# Shaping a helical minibinder against NusB

The starting design is a 63-residue minibinder with three helices, modelled against the transcription antitermination protein NusB from Chlamydiota. Every structure and outcome described here is computed, and none has been measured in the laboratory.

Target sequence: MSFPRKFREVVFQLLYSADFSQCPLEDIMAMIMEKVAVTKKVVREAYAMQQLITAREEEINALIKEHAQNYQVHRIPKVEYNVLRLGIYELLYCPDLPFKITISEAIRLSRKFATKESANFINAVLDSVYRSIKPC

Starting binder: MSKAEQQKEELIKKIKEEKGVSEEQLKELEEGIDEIIEKFKNNPQIAIVGAILYYLKFLFKNN

A model of the two together, with the target as the first chain:
């Protein structure tokens, strides 16, 4: 199974936006489609995933705290934080998605919206989380 | 202070805390954000989402 290329980008943008605005999907649909050039179906599915990630915030934050031990979660920049949330959700709840795809896509997002150093940090955290949940 | 102005100031504060935006880039970014807020002044919640999408696209183009 794979997600459309722009799907993760929309999920990330929705995660970042959620701290600033409580808009119903209908109010922001056209704007997202215009800015990102994606279909209504992609936006609806990305919004649904953003809601699922938000619902698991405590579990996801606990994993970030455990595996980014030299960082306080609130000090992680919003870009890195939200890429990590998406990546961790995929590792936990998208088992048919190969973990190497999850990590490579998180790196791609990190380079797109942040820096190479951010991508290295994200790679390290996601790899550590994956190893902690991997069956023996 | 209006809700839109409060949300804009919060966004600008977060942008300043994040790596990779120079003072010159921040000035350009604020001008674009101001245009979006004016365009959608009757719906501040939509305006701030638009501003955030503009900021994230700005990062994409400049990284």
């Amino acid at each position: 199974m794979s997600f459309p290329r722009k799907f993760r980008e929309v999920v990330f943008q929705l995660l970042y936006s959620a701290d600033f605005s409580q808009c119903p999907l209908e109010d922001i649909m056209a704007m997202i489609m215009e800015k990102v050039a994606v279909t209504k179906k992609v936006v609806r599915e990305a919004y649904a995933m953003q809601q699922l990630i938000t619902a698991r915030e405590e579990e996801i934050n606990a994993l970030i705290k455990e595996h980014a031990q030299n960082y306080q979660v609130h000090r992680i920049p919003k870009v890195e934080y939200n890429v990590l949330r998406l990546g961790i959700y995929e590792l936990l709840y998208c088992p048919d998605l190969p973990f190497k795809i999850t990590i490579s896509e998180a790196i791609r997002l990190s380079r797109k919206f942040a820096t190479k150093e951010s991508a290295n940090f994200i790679n390290a955290v996601l790899d550590s989380v994956y190893r902690s949940i991997k069956p023996c | 202070m209006s809700k839109a102005e409060q949300q804009k100031e919060e966004l600008i504060k977060k942008i300043k805390e994040e790596k990779g935006v120079s003072e010159e880039q921040l000035k350009e970014l604020e001008e674009g954000i101001d245009e979006i807020i004016e365009k959608f002044k009757n719906n501040p919640q939509i305006a701030i989402v638009g501003a955030i999408l503009y900021y994230l696209k700005f990062l994409f183009k400049n990284n």

The binder's third helix lies along a largely helical surface of NusB. At its beginning, Ile46 and Val49 meet target Asp27 and Ile28, respectively. In the middle, Ile52 rests against target Tyr16, Ser17 and Phe20, while Leu53 reaches target Gln13, Met31, Ile32 and Lys35. Farther along, Leu56, Leu59 and Phe60 gather around target Phe113. The first helix adds Gln7, Glu10, Leu11 and Lys14 around target Phe20.

Each variant is made from, and compared with, the best design so far, called the baseline. All mutations are in the binder.

## The first helix and the beginning of the third

Lys14→Met with Ile48→Asp, compared with the baseline, is predicted to reduce affinity for NusB greatly. Lys14 lies against target Phe20 and Lys78, close to the latter's like charge, while Ile48 only grazes target Phe20 and Ser21. The variant has no reliable modelled placement, so its new contacts are unknown. Methionine removes the charge repulsion, but aspartate may be costly to shield from water beside an aromatic ring. The two effects cannot be separated, and neither mutation is kept.

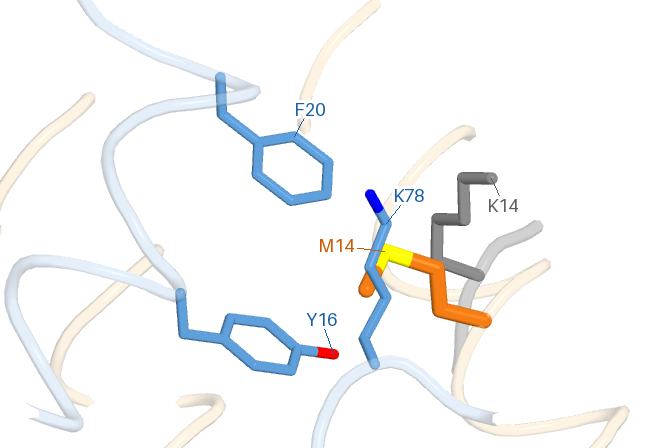
Lys14→Met laid onto the baseline pose near target Tyr16, Phe20 and Lys78, with the old side chain gray, the new one orange and target residues blue. Only one of the repeated predictions is pictured each time, with dashes for its possible hydrogen bonds; the text counts only contacts that most of the models share.

Judged against the baseline, Val49→Ala confers much diminished predicted binding. Val49 contacts target Ile28, and with alanine there the binder finds no dependable pose. Only two methyl groups are removed, which suggests that this small hydrophobic contact matters for seating the third helix. Valine stays.

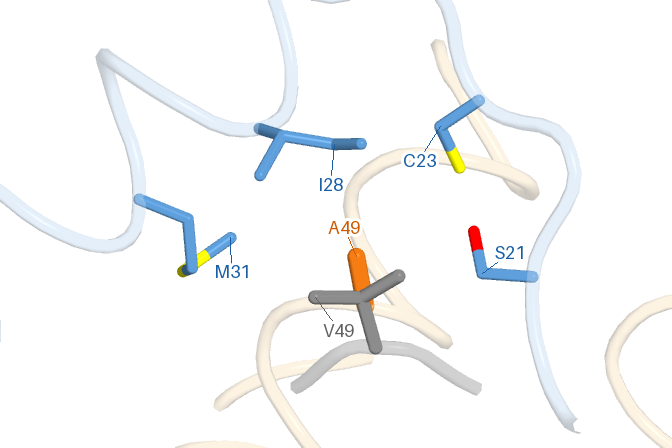
Val49→Ala beside target Ser21, Cys23, Ile28 and Met31.

The computed effect of Glu18→Val with Ile46→Tyr on binding is strongly detrimental. Glu18, in the loop after the first helix, hydrogen-bonds to target Tyr16 and to the backbone of target Lys78, while Ile46 leans on target Asp27. Valine cannot make those side-chain hydrogen bonds, and tyrosine needs more room than isoleucine. Either could matter, but the complex is too uncertain to tell, and the baseline stands.

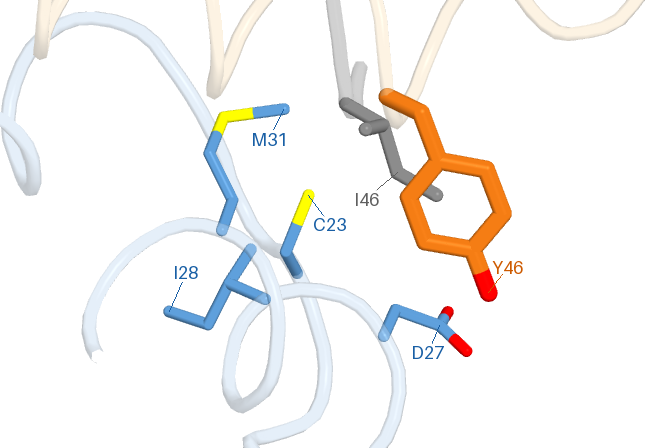
Ile46→Tyr laid onto the baseline pose near target Cys23, Asp27, Ile28 and Met31.

Ile46→His alone is expected to weaken the complex severely. No trustworthy pose shows what replaces isoleucine's contact with target Asp27. Taken with the tyrosine variant, the result suggests that a rigid ring fits poorly at this end of the helix. Histidine is not adopted.

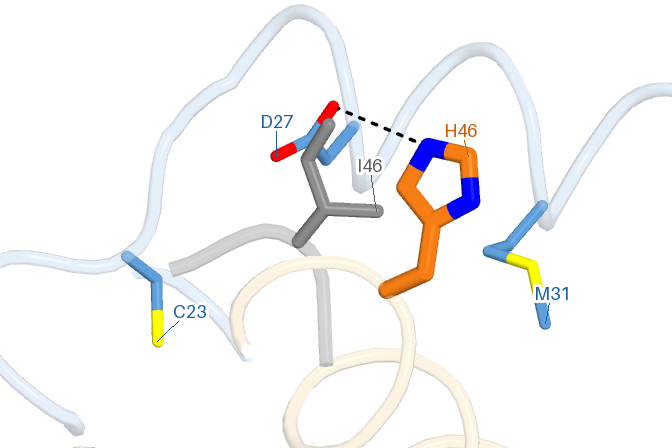
Ile46→His beside target Cys23, Asp27 and Met31.

## Around target Tyr16, Phe20 and Met31

Carrying Leu11→Glu and Ile52→Phe, the binder is greatly impaired in predicted binding relative to the baseline. Both original side chains touch target Phe20, and Ile52 also meets target Tyr16 and Ser17. The variant cannot be placed with confidence. A charge within this hydrophobic cluster could be responsible, as could a bulky ring pressed against the target helix. Both mutations are dropped.

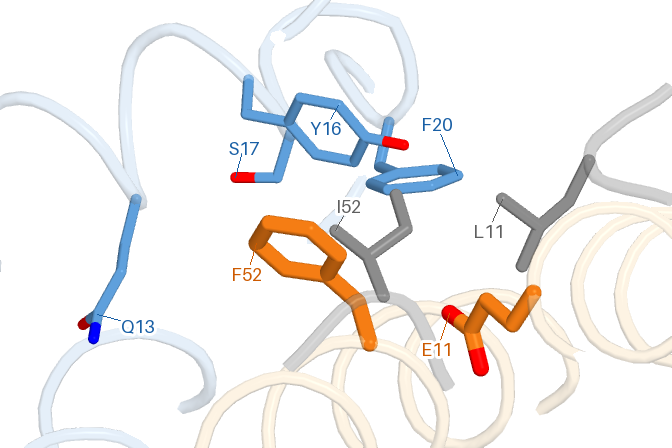
Ile52→Phe and Leu11→Glu with target Gln13, Tyr16, Ser17 and Phe20.

Once Gly50→Met and Leu59→Tyr are introduced, the modelled interaction weakens sharply. Gly50 just brushes target Met31, and Leu59 sits against target Phe113. Both replacements add bulk, so crowding is plausible, although no credible pose is available to locate it. The starting design remains the baseline.

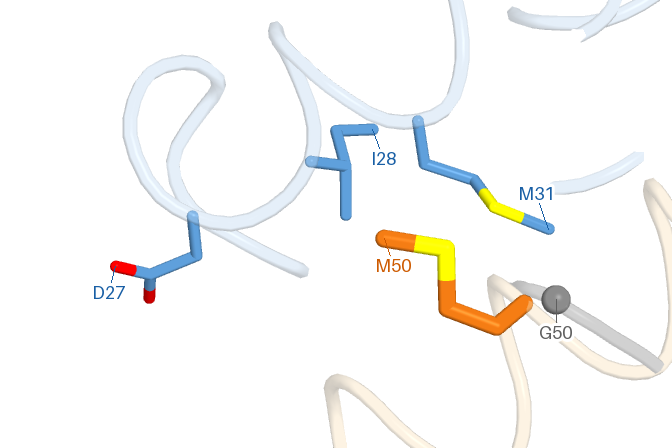
Gly50→Met near target Asp27, Ile28 and Met31.

Glu18→Arg with Ile48→Val is predicted to reduce affinity far below that of the baseline. Arginine replaces a hydrogen-bonding partner of target Tyr16 and Lys78 and may bring positive charge near that lysine. Valine shortens a side chain that scarcely reaches target Phe20 and Ser21 to begin with. The binding geometry is unresolved, so neither mutation can be singled out, and neither is retained.

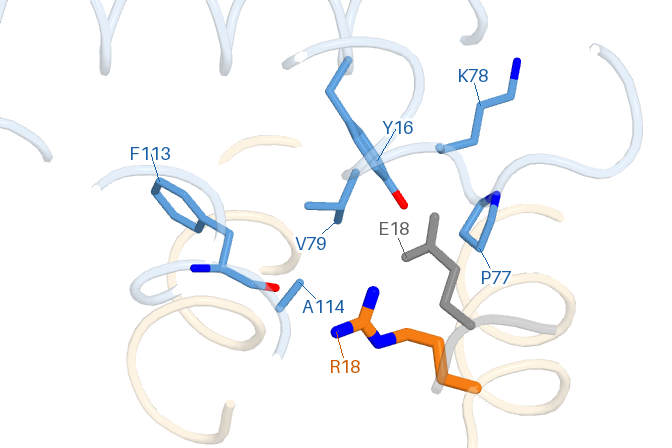
Glu18→Arg laid onto the baseline pose among target Tyr16, Pro77, Lys78, Val79, Phe113 and Ala114.

Judged against the baseline, Lys14→Ile with Ile52→Ala confers greatly improved predicted binding. Ile14 keeps the contacts with target Phe20 and Lys78 without setting two positive charges side by side. Ala52, despite its size, still touches target Tyr16, Ser17 and Phe20.

The surroundings adjust as well. Binder Ile48 now rests on target Phe20, Val49 on target Ser21 and Glu18 on target Val79. In exchange, binder Gln7 and Glu10 release target Phe20, and binder Gln45 loses its backbone hydrogen bond to target Ser21. A reasonable inference is that alanine lets the helix settle closer while isoleucine relieves repulsion, but the gain belongs to the pair. This variant becomes the baseline.

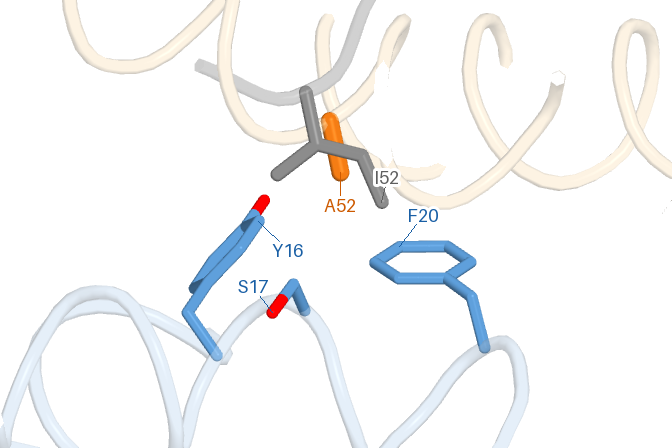
Ile52→Ala facing target Tyr16, Ser17 and Phe20.

The effect of Gly50→Leu on computed binding is highly detrimental. Glycine's glancing contact with target Met31 gives way to a complex with no well-defined arrangement. This single mutation agrees with the earlier variant containing Met50: the position probably lacks room for a large side chain, whether against NusB or within the binder's own fold. Glycine is kept.

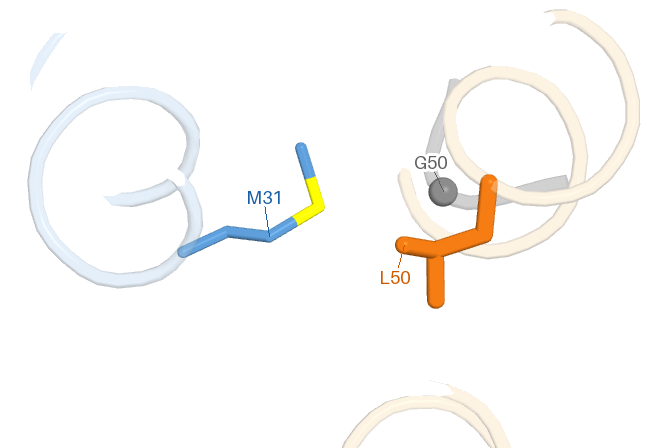
Gly50→Leu next to target Met31.

Ile46→Lys is expected to strengthen the complex. Lysine preserves the contact with target Asp27, adds a salt bridge to it and also lies along target Met31. Binder Val49 and Leu53 pick up contact with that methionine too, while binder Glu18 leaves target Val79. Unlike the rings tried here on the starting design, lysine offers a flexible hydrocarbon stem with a positive tip, which seems to suit a methionine beside an acid. Lys46 joins the baseline.

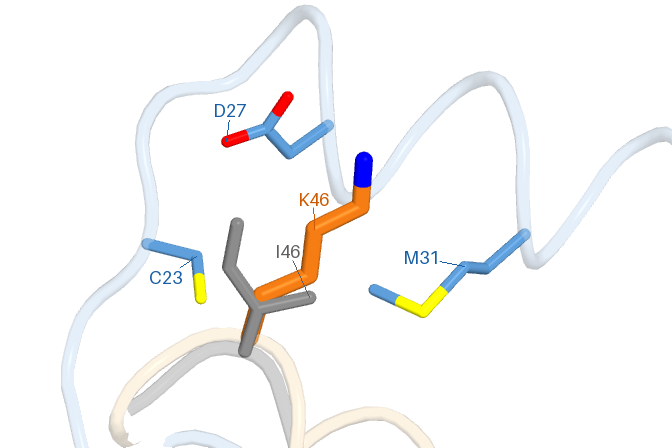
Ile46→Lys beside target Cys23, Asp27 and Met31.

## The far half of the third helix and the flanking contacts

Carrying Glu18→Asp, Lys57→Glu and Phe60→Leu, the binder is improved in predicted binding over the baseline. Before the change, Lys57 forms a salt bridge with target Glu9 but also lies against target Lys35. Glu57 pairs with that lysine instead. Leu60 keeps phenylalanine's contacts with target Lys112 and Phe113 and gives up target Glu9. The shorter Asp18 makes no lasting contact with NusB, so the hydrogen bonds of Glu18 appear dispensable in this setting.

Elsewhere, binder Gln7 and Glu10 return to target Phe20, Glu10 gains a salt bridge with target Lys78, and binder Tyr55 eases away from target Tyr16. No mutation is isolated as the cause, and all three enter the baseline.

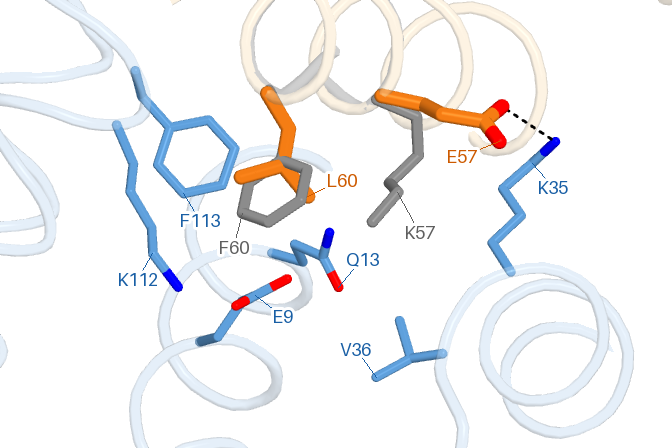
Phe60→Leu and Lys57→Glu with target Glu9, Gln13, Lys35, Val36, Lys112 and Phe113.

Once Lys3→Glu and Glu57→Asp are introduced, the modelled interaction persists essentially unaltered. Position 3 has no stable contact with NusB in either form. Asp57 still touches target Lys35 but no longer forms the salt bridge, which suggests that this bridge contributes little by itself. With no clear gain, the baseline keeps Lys3 and Glu57.

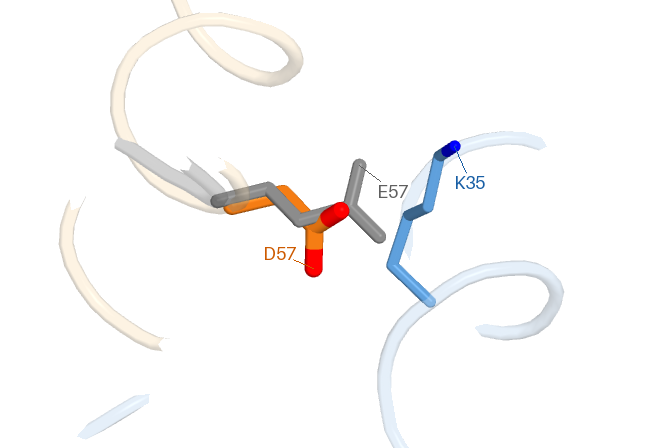
Glu57→Asp beside target Lys35.

Leu53→Pro with Leu56→Ile, compared with the baseline, is predicted to reduce affinity drastically. These leucines occupy the center of the interface, Leu53 against target Gln13, Ser17, Met31 and Ile32, and Leu56 against target Phe12, Gln13, Tyr16 and Phe113. The variant yields no convincing pose. Proline lacks the backbone amide hydrogen that a helix relies on and probably distorts this one, although isoleucine's different branching may also contribute. Both leucines stay.

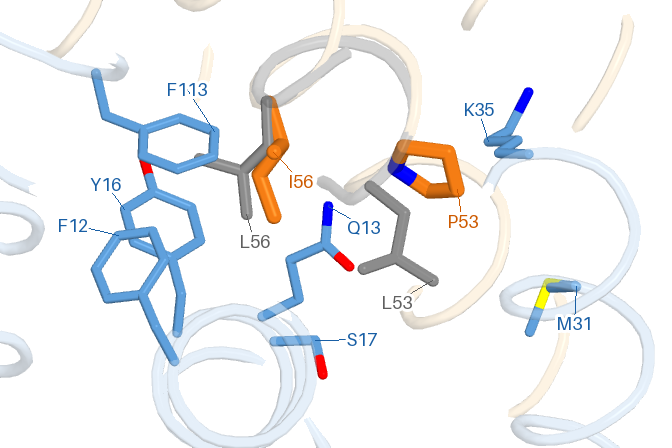
Leu56→Ile and Leu53→Pro laid onto the baseline pose near target Phe12, Gln13, Tyr16, Ser17, Met31, Lys35 and Phe113.

Judged against the baseline, the combination of Asp18→Glu, Tyr55→Leu and Glu57→Ser confers much diminished predicted binding. Glu18 reaches target Pro77 and hydrogen-bonds to the backbone of target Lys78. Leu55 settles on target Tyr16, which tyrosine only skims, whereas Ser57 hardly reaches target Lys35 and cannot form the salt bridge.

Binder Ile48 and Asn63 gain contacts with target Ser21 and Arg111, respectively. However, Glu10 loses its bridge to target Lys78, Val49 leaves target Ser17, and Leu59 leaves target Phe113. Since the Asp57 variant tolerates losing the bridge to target Lys35, these wider shifts seem the likelier explanation. The baseline is unchanged.

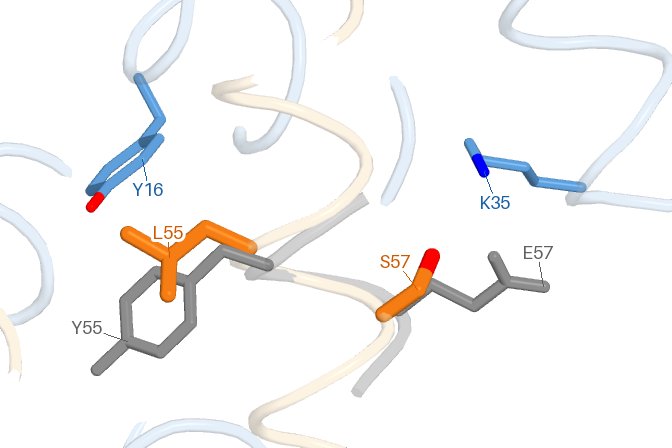
Glu57→Ser and Tyr55→Leu with target Tyr16 and Lys35.

The predicted effect of Gln7→Tyr with Tyr55→Phe on binding is strongly detrimental. Tyr7 gives up glutamine's hydrogen bond to the backbone of target Phe20 and merely brushes target Tyr16, against which Phe55 now rests. Binder Asn63 gains a hydrogen bond to the backbone of target Arg111, but binder Glu10 and Leu11 come off target Phe20, and the bridge to target Lys78 disappears. The first helix seems to lose its seating, though either mutation could be responsible. Neither is carried forward.

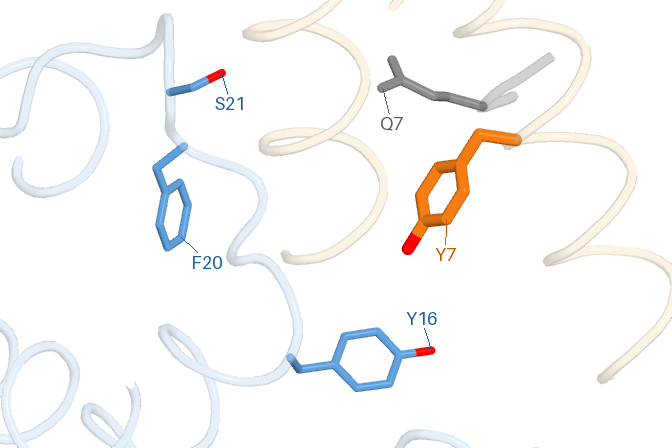
Gln7→Tyr near target Tyr16, Phe20 and Ser21.

Together, Ala52→Ser, Leu56→Val and Leu59→Ile are expected to weaken the complex greatly. Each new side chain keeps its predecessor's partners, and Ile59 adds target Lys112. Binder Val49 loses target Ser17 and Glu57 loses its salt bridge, while binder Gln7, Tyr55 and Leu60 gain interactions. These contacts do not explain so large a decline. Burying a hydroxyl may be costly, and valine and isoleucine favor helices less than leucine does, but both ideas are conjecture. The baseline stands.

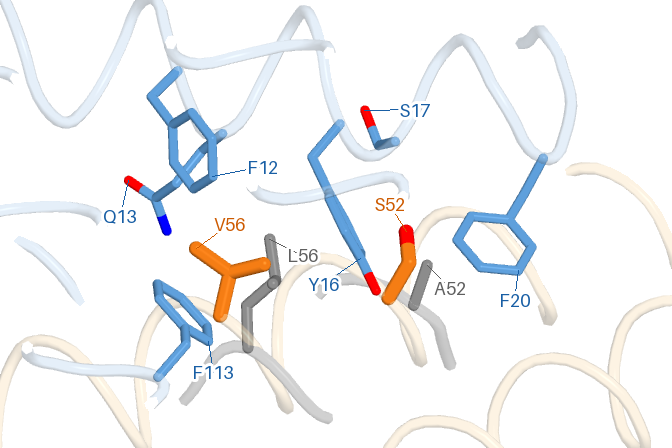
Leu56→Val and Ala52→Ser with target Phe12, Gln13, Tyr16, Ser17, Phe20 and Phe113.

## The interface as a whole

The best design carries Lys14→Ile, Glu18→Asp, Ile46→Lys, Ile52→Ala, Lys57→Glu and Phe60→Leu. It is predicted to bind far better than the starting design, and its interface is modelled with confidence.

Final binder: MSKAEQQKEELIKIIKEDKGVSEEQLKELEEGIDEIIEKFKNNPQKAIVGAALYYLEFLLKNN

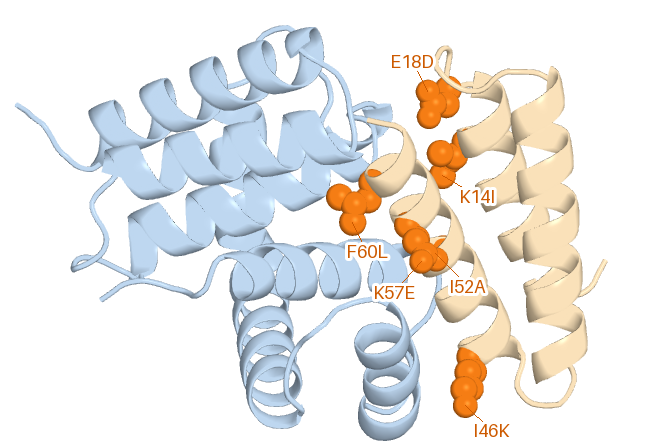
The whole final complex, with NusB pale blue, the binder pale orange and the side chains that differ from the start as orange spheres.

The predictions favor a third helix with an aliphatic face: Val49 against target Ile28 and Met31, Leu53 and Leu56 across the center, and Leu59 and Leu60 around target Phe113. They also favor small, nonpolar Ala52 against target Tyr16, Ser17 and Phe20, tested together with uncharged Ile14 beside target Lys78. Binder Leu11, Ile14 and Ile48 give target Phe20 hydrophobic neighbors, and binder Gln7 hydrogen-bonds to its backbone.

At the edges, the favored designs offer complementary charge, with Lys46 near target Asp27, Glu10 near target Lys78, and either acid at position 57 near target Lys35. Individual salt bridges deserve less weight: the one at position 57 appears dispensable, and in the final model Lys46 touches target Asp27 and Met31 without one.

The clearest things to avoid, each computed from a single mutation, are alanine at binder position 49, a side chain as large as leucine at 50 and histidine at 46. Combined mutations add more tentative warnings against acids at 11 or 48, bulk or polarity at 52, proline at 53, β-branched residues at 56, and replacing Gln7 or Tyr55.